# Tuning a nanobody against a bacterial ATPase

The target is a betaproteobacterial protein annotated as an ATPase with chaperone activity, and the sequence here may be just one domain of it. Our binder, a 125-residue nanobody, sits against a mostly helical site with an adjoining loop.

Target: MSHDEDLHRDSQVMVPPSFVALYLRPGSSKPTDTRAHIAQRHELCEDMAQMLSEQAATQRAVLSVTEHDVLLRVGRGLLASINVFSPAEARWVLRRLAELLDWPPLPDEALAEEGGAPPA

Starting nanobody: QVQLVESGGGSVQAGGSLRLSCAASGNTSRAITMGWFRQGPGKEREGVASIFKVLDSTYYTDSVKGRFTISQDNAKNTIYLQMNSLKPEDTAMYFCAGARLRSKDYLSPEEYAYWGRGTQVTVSS

The predicted pose of the binder on its target:
């Protein structure tokens, strides 16, 4: 059994263009990090979105709140995890979460109002 | 290797309370899930309480539900365990632990990569 299969950062699972874009300089198609590292980051972010999809649906039901309120809560938690996710990664996770749940995504300004970072 | 630092352990009479703290730094500040584990004399290490930090979701072993509360302060990269109504059976070395990736079992020690050195809790009858 080859050890290669345990290190398949560039194998079967394609990193979506939306995630690769987080690692491109403006106007460049050359990533700012290694392919292996970007794939590792994508795996973490996708796994987080998958785990959150289960818990977000539960939180909505338990707290009797809207889909929008759940996404705000999750978004703030992700952005507060500054040592785990970059802001760009946190926003990607949140968008991916909304996709998984088939919920309307948050408007850009919903999370940027205090941060001062305009939507790109 | 280990940058989780527990504090707040000690000796207390049955029925008393203690508050444990665990500060995370360096690589351990990146933990998405954190928890408290304990190991009593002659026993295997067992999960006590854990927290999934993004949603502030908490999980408890049955024997501590209603008595123990896990919480977090993200600004300080610290989790806490408020232990009320302590019993002699709660006597153990308490360890803080952290994991970067989602795990299937939030109370299983095998799911955690980062561990503190532990703090002793002794409850006398």
């Amino acid at each position: 059994m080859s050890h290669d299969e345990d290190l398949h950062r560039d194998s079967q699972v394609m990193v979506p263009p939306s995630f690769v874009a987080l690692y491109l300089r403006p106007g460049s198609s050359k990533p700012t990090d290694t392919r292996a590292h970007i794939a590792q980051r994508h795996e973490l972010c996708e796994d987080m979105a998958q785990m959150l999809s289960e818990q977000a649906a539960t939180q909505r039901a338990v707290l009797s709140v809207t889909e929008h309120d759940v996404l705000l809560r999750v978004g703030r938690g992700l952005l507060a995890s500054i040592n785990v996710f970059s802001p760009a990664e946190a926003r990607w996770v949140l968008r991916r979460l909304a996709e998984l749940l088939d919920w309307p995504p948050l408007p850009d300004e919903a999370l940027a109002e205090e941060g001062g970072a305009p939507p790109a | 290797q280990v940058q989780l630092v527990e504090s707040g352990g000690g000796s207390v009479q049955a029925g008393g309370s203690l508050r444990l703290s665990c500060a995370a730094s360096g690589n351990t500040s990146r933990a998405i899930t954190m928890g408290w584990f304990r190991q009593g004399p002659g026993k295997e290490r067992e999960g006590v309480a854990s927290i999934f930090k993004v949603l502030d979701s908490t999980y408890y072993t049955d024997s501590v539900k209603g008595r123990f509360t896990i919480s977090q302060d993200n600004a300080k990269n610290t989790i806490y365990l408020q232990m009320n109504s302590l019993k002699p059976e709660d006597t153990a070395m308490y360890f803080c632990a952290g994991a970067r990736l989602r795990s299937k079992d939030y109370l299983s020690p095998e799911e955690y990569a980062y561990w503190g050195r532990g703090t002793q809790v002794t409850v006398s009858s």

Every structure here is modeled, and every verdict on binding is a prediction from those models, not a measurement. Each mutant is compared with the parent, the best design so far. Numbering is sequential along each chain, without an antibody scheme, and residues are the nanobody's unless marked as the target's.

## CDR2 and its neighbors

Is the p.Leu55Ala mutant a weaker or stronger partner for the target?

Result: Weaker, by prediction. Leu55 in CDR2 nestles among target Leu52, Gln55, Gln59 and Val74. The mutant cannot be placed reliably, but alanine is probably too short to fill that space.

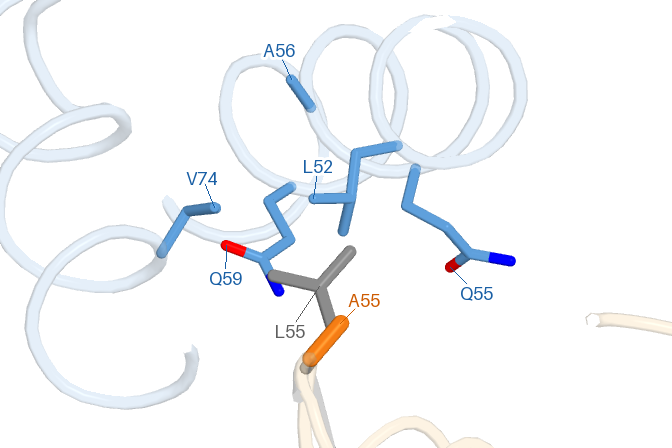
The p.Leu55Ala site, with the old side chain gray, the new one orange, and target residues including Leu52, Gln55 and Val74 blue. Throughout, dashed lines are the polar contacts of just the one model drawn; only those that persist from model to model count as bonds in the text.

Does p.Val54Met + p.Leu55Asn + p.Arg102Lys strengthen binding?

Result: No, predicted binding gets far weaker. In the parent, Val54 touches target Met48, Gly77 and Leu78, while Arg102 in CDR3 forms a salt bridge with target Asp47. No dependable structure emerges. Polar asparagine in leucine's largely greasy niche is one suspect, though the three mutations cannot be separated.

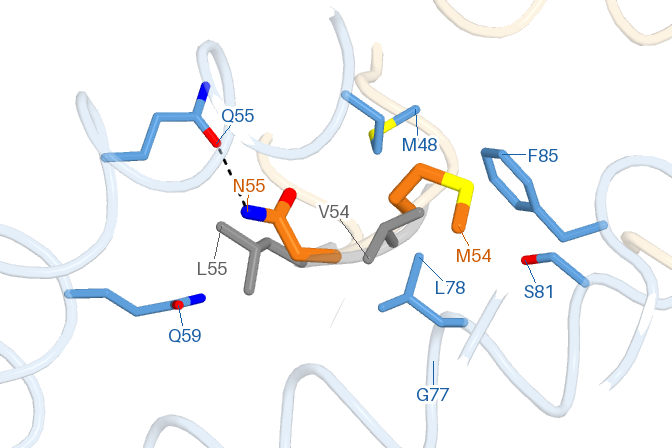
The p.Val54Met + p.Leu55Asn sites, near target Met48, Gln55, Gln59 and Leu78.

In which direction does p.Ser57Arg + p.Tyr106His shift affinity?

Result: Downward; affinity is expected to drop. Ser57 in CDR2 and Tyr106 in CDR3 both hydrogen-bond to target Gln55. Side chains of different reach may disrupt those bonds, but the new arrangement is uncertain.

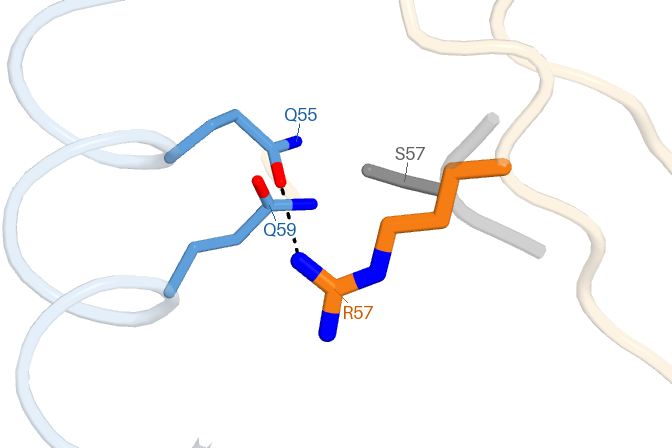
The p.Ser57Arg site, beside target Gln55 and Gln59.

## Around the target's Met48 and Met51

With p.Ile32His + p.Phe52Leu, would the complex be more or less stable?

Result: Less stable, as modeled. Ile32 in CDR1 rests on target Met48 and Val84, and Phe52 in CDR2 covers target Met48, Met51, Leu52 and Gln55. The mutant's contacts are unresolved, but one more polar residue and one smaller one plausibly cover this hydrophobic surface less well.

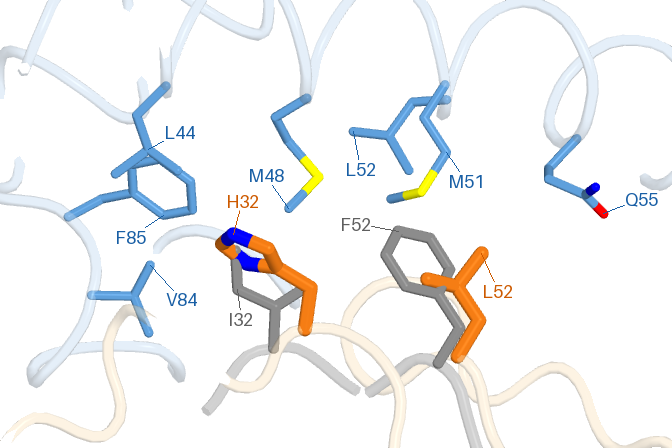
The p.Ile32His + p.Phe52Leu sites, with target Met48, Met51, Leu52 and Val84.

Is the p.Ile32Phe mutant a weaker or stronger partner?

Result: Stronger, the model predicts. Phe32 keeps the contacts with target Met48 and Val84 and adds target Leu44 and Phe85. The larger ring seems to bury more nonpolar surface. This mutant becomes the parent.

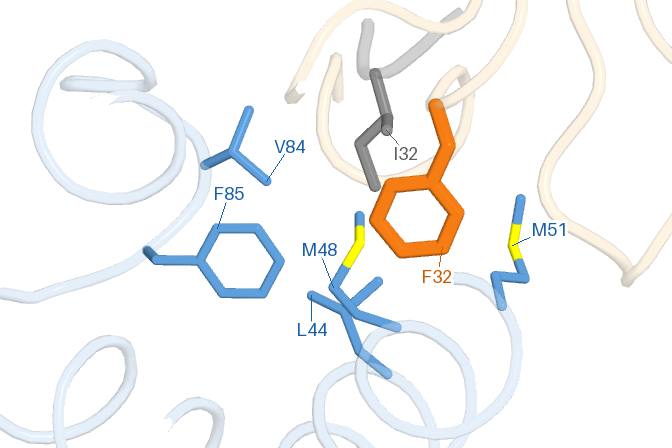
The p.Ile32Phe site, among target Leu44, Met48, Val84 and Phe85.

Does p.Ser29Asp + p.Tyr106Phe strengthen binding?

Result: Yes, computed binding strengthens. Ser29 in CDR1 lies against target Val84; Asp29 keeps that contact, reaches target Leu44 and forms a salt bridge with target Arg41. Position 106 trades its hydrogen bond to target Gln55 for packing against target Met51, and Leu101 now meets target Asp47 and Met48. Charge pairing, packing or both could be responsible. Both mutations carry forward.

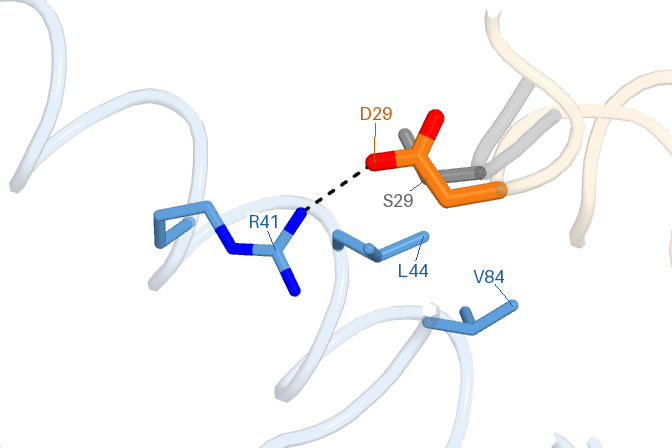
The p.Ser29Asp site, with target Arg41, Leu44 and Val84.

Which way does p.Tyr59Trp + p.Phe106Ile move affinity?

Result: Downward, by prediction, so the parent stays. Tyr59 in CDR2 hydrogen-bonds to target Gln55, whereas tryptophan, lacking the hydroxyl, only grazes it. Ile106 loses hold of target Met51. Either loss could matter.

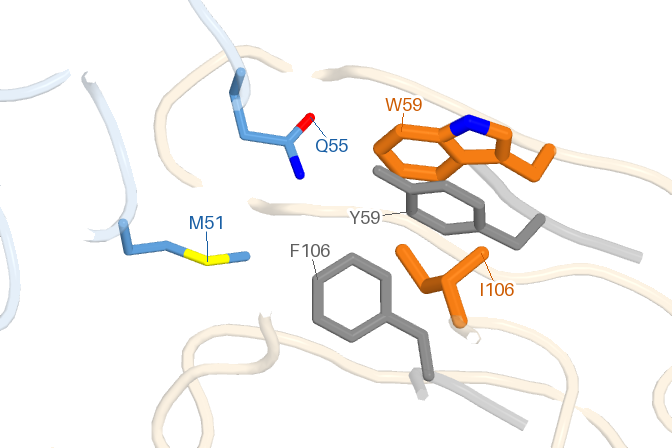
The p.Tyr59Trp + p.Phe106Ile sites, beside target Met51 and Gln55.

Would p.Phe52Tyr + p.Arg102Ala make the complex more or less stable?

Result: Much less stable in the model. Tyr52 retains target Met51 and Leu52 but loses target Met48 and Gln55, perhaps because its hydroxyl fits poorly there. Ala102 gives up the salt bridge to target Asp47 and the contact with target Gln50, and merely brushes target Met51.

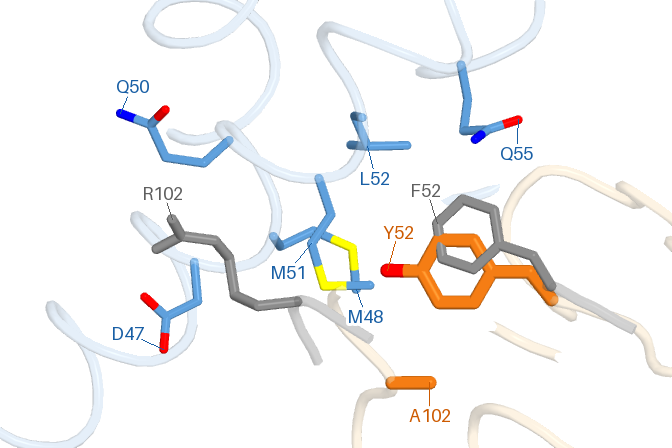
The p.Phe52Tyr + p.Arg102Ala sites, with target Asp47, Met48, Met51 and Leu52.

## Across the helical face

Is the p.Asp29Ser + p.Leu55Phe mutant a weaker or stronger partner?

Result: Far weaker, the computation suggests. Returning to serine removes the charge that pairs with target Arg41, and phenylalanine may crowd the niche by target Leu52 and Val74. Without a trustworthy placement, both explanations remain guesses.

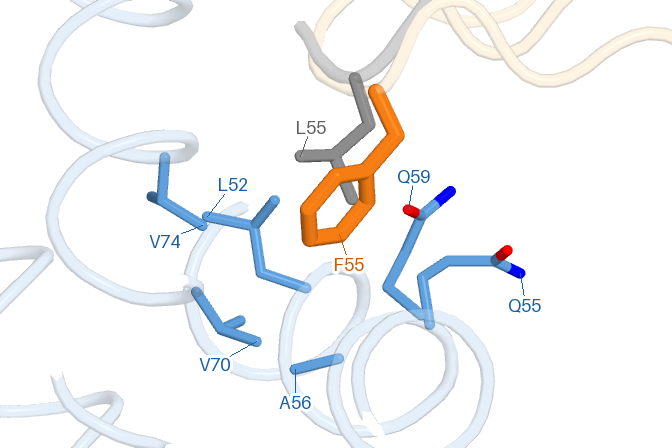
The p.Leu55Phe site, among target Leu52, Gln55, Gln59 and Val74.

Does p.Phe106Leu strengthen binding?

Result: No, modeled binding gets weaker. Phe106 leans on target Met51, while leucine finds no lasting partner. Arg102 now touches that methionine, apparently without making up the loss. Isoleucine also lost this contact, suggesting that the ring's reach and flat face matter more than greasiness alone.

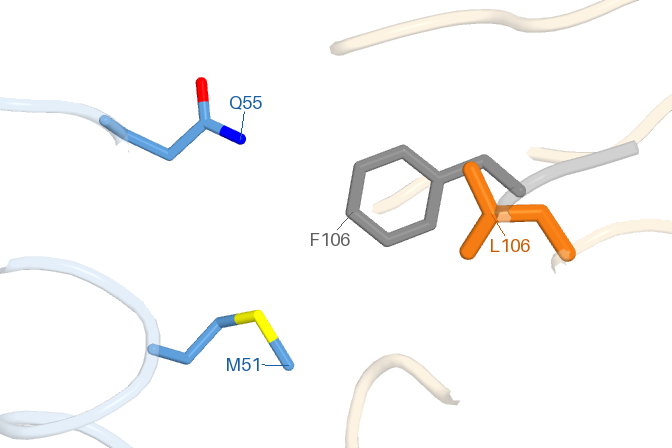
The p.Phe106Leu site, near target Met51 and Gln55.

In which direction does p.Val54Tyr + p.Arg102Thr shift affinity?

Result: Sharply downward, by prediction. Tyr54 keeps target Met48, Gly77 and Leu78 and gains a hydrogen bond to target Ser81, but leaves target Leu52. Thr102 loses target Asp47 and Gln50. CDR1 changes too: Asp29 loses its salt bridge to target Arg41, and Phe32 parts from target Phe85. The nanobody may have shifted, at a cost one new hydrogen bond cannot repay.

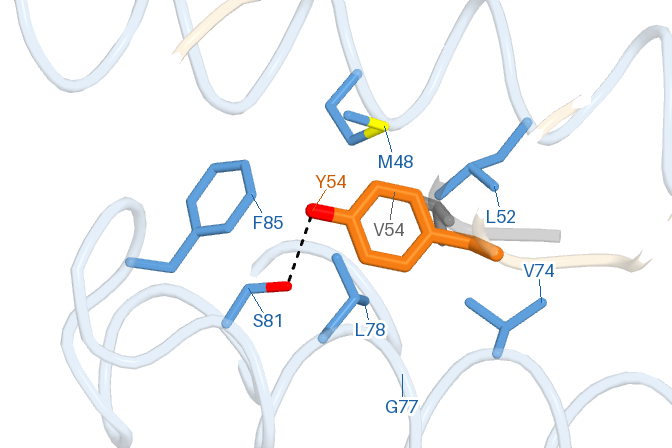
The p.Val54Tyr site, with target Met48, Gly77, Leu78 and Ser81.

With p.Phe52Val, would the complex be more or less stable?

Result: Less stable, as computed. Valine retains target Met51 but no longer reaches target Met48, Leu52 or Gln55. Ser57 gains a hydrogen bond to target Gln59, which seems too little to replace the ring's broad coverage.

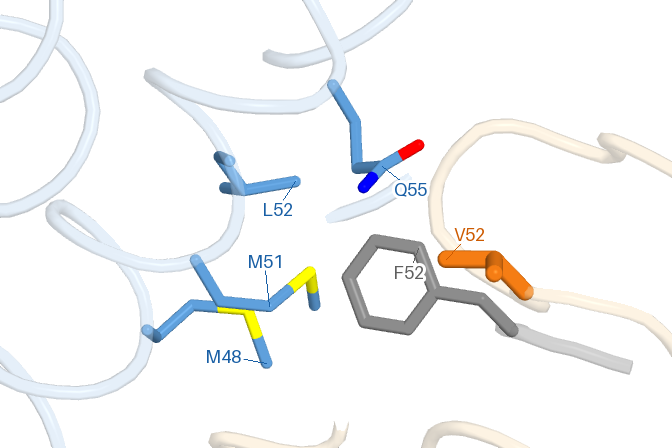
The p.Phe52Val site, facing target Met48, Met51, Leu52 and Gln55.

## CDR3 and the polar rim

Is the p.Leu101Pro + p.Arg102Lys mutant a weaker or stronger partner?

Result: Stronger, according to the prediction. Pro101 keeps target Asp47 but drops target Met48. Lys102 preserves the salt bridge to target Asp47 but drops target Gln50, and Phe32 leaves target Val84. These contacts do not explain the gain, though proline might steady the loop. Both mutations join the parent.

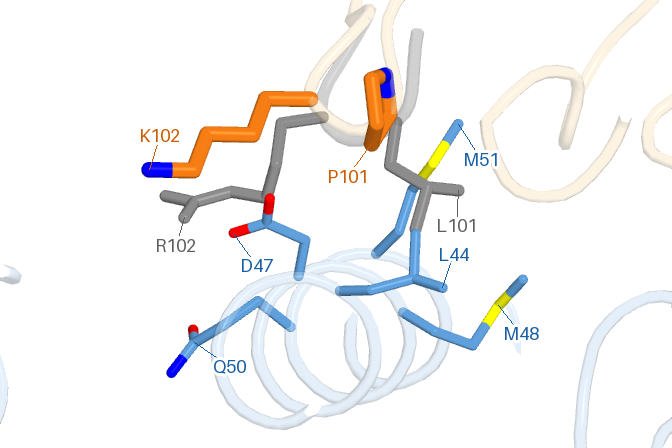
The p.Leu101Pro + p.Arg102Lys sites, near target Asp47, Met48 and Gln50.

Does p.Arg100Ser strengthen binding?

Result: Yes, predicted binding strengthens. Neither side chain at this CDR3 position touches the target consistently, but Arg30 in CDR1 now rests on target Leu44. The benefit is presumably indirect, perhaps because removing a bulky charged group lets the loops settle. Ser100 is kept.

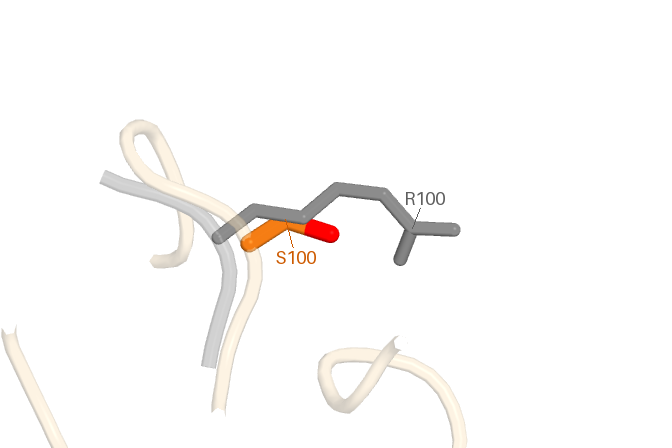
The p.Arg100Ser site, with no target residue near enough to be drawn.

Which way does p.Ala31Ile + p.Ser57Asn + p.Lys104Arg move affinity?

Result: Upward; affinity is expected to rise. Ser57 only skims target Gln55 and Gln59 in this parent, while the longer Asn57 hydrogen-bonds to both. Arg104 in CDR3 maintains lysine's salt bridge with target Glu54 and adds packing against that residue and target Met51. Position 31 in CDR1 makes no stable contact before or after. Elsewhere, Val54 gains target Leu52 and Leu55 gains target Gln59. All three mutations carry forward, their separate shares unknown.

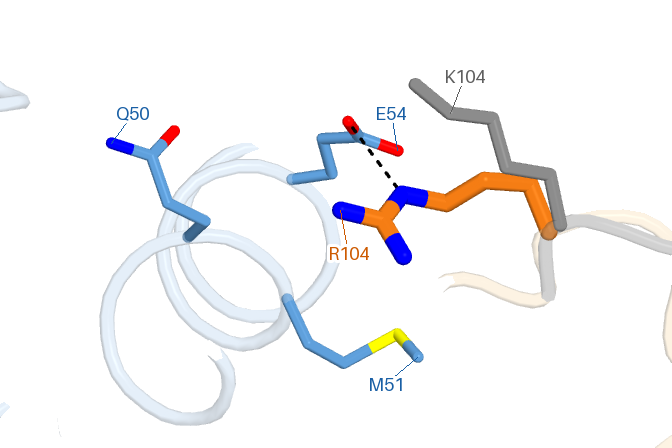
The p.Lys104Arg site, beside target Gln50, Met51 and Glu54.

## The whole interface

The best design is p.Ser29Asp + p.Ala31Ile + p.Ile32Phe + p.Ser57Asn + p.Arg100Ser + p.Leu101Pro + p.Arg102Lys + p.Lys104Arg + p.Tyr106Phe. Its interface is modeled with confidence, and it is predicted to bind far better than the start.

Final nanobody: QVQLVESGGGSVQAGGSLRLSCAASGNTDRIFTMGWFRQGPGKEREGVASIFKVLDNTYYTDSVKGRFTISQDNAKNTIYLQMNSLKPEDTAMYFCAGASPKSRDFLSPEEYAYWGRGTQVTVSS

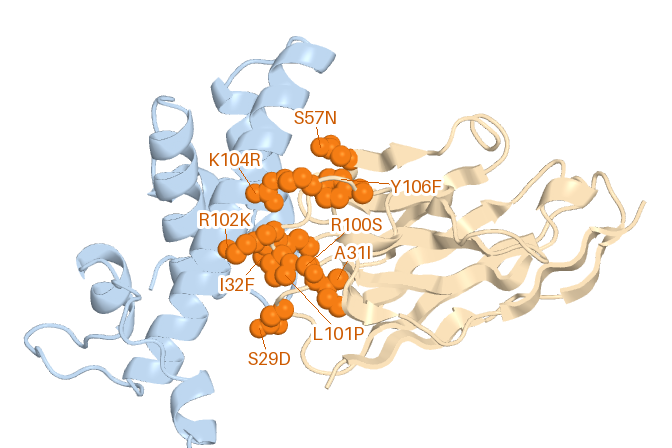
The final complex, with the target pale blue, the nanobody pale orange, and side chains that differ from the start as orange spheres.

At the center, the predictions favor hydrophobic side chains of well-matched size. Phe32 and Phe52 cover target Met48 and Met51, and Phe106 adds another ring against the latter. Val54 and Leu55 fit the surface around target Leu52 and Val74.

Around that core, they favor complementary charges: Asp29 for target Arg41, Lys102 and Arg30 for target Asp47, and Arg104 for target Glu54. Asn57 and Tyr59 supply hydrogen bonds to target Gln55, with Asn57 also reaching target Gln59. Just off the interface, serine is preferred to arginine at 100.

The predictions argue most directly against shrinking Phe52 or Leu55 and against replacing the ring at 106 with an aliphatic side chain. On the less certain evidence of combined mutations, they also disfavor bulkier residues at 54 or 55 and removing the charge at 29 or 102.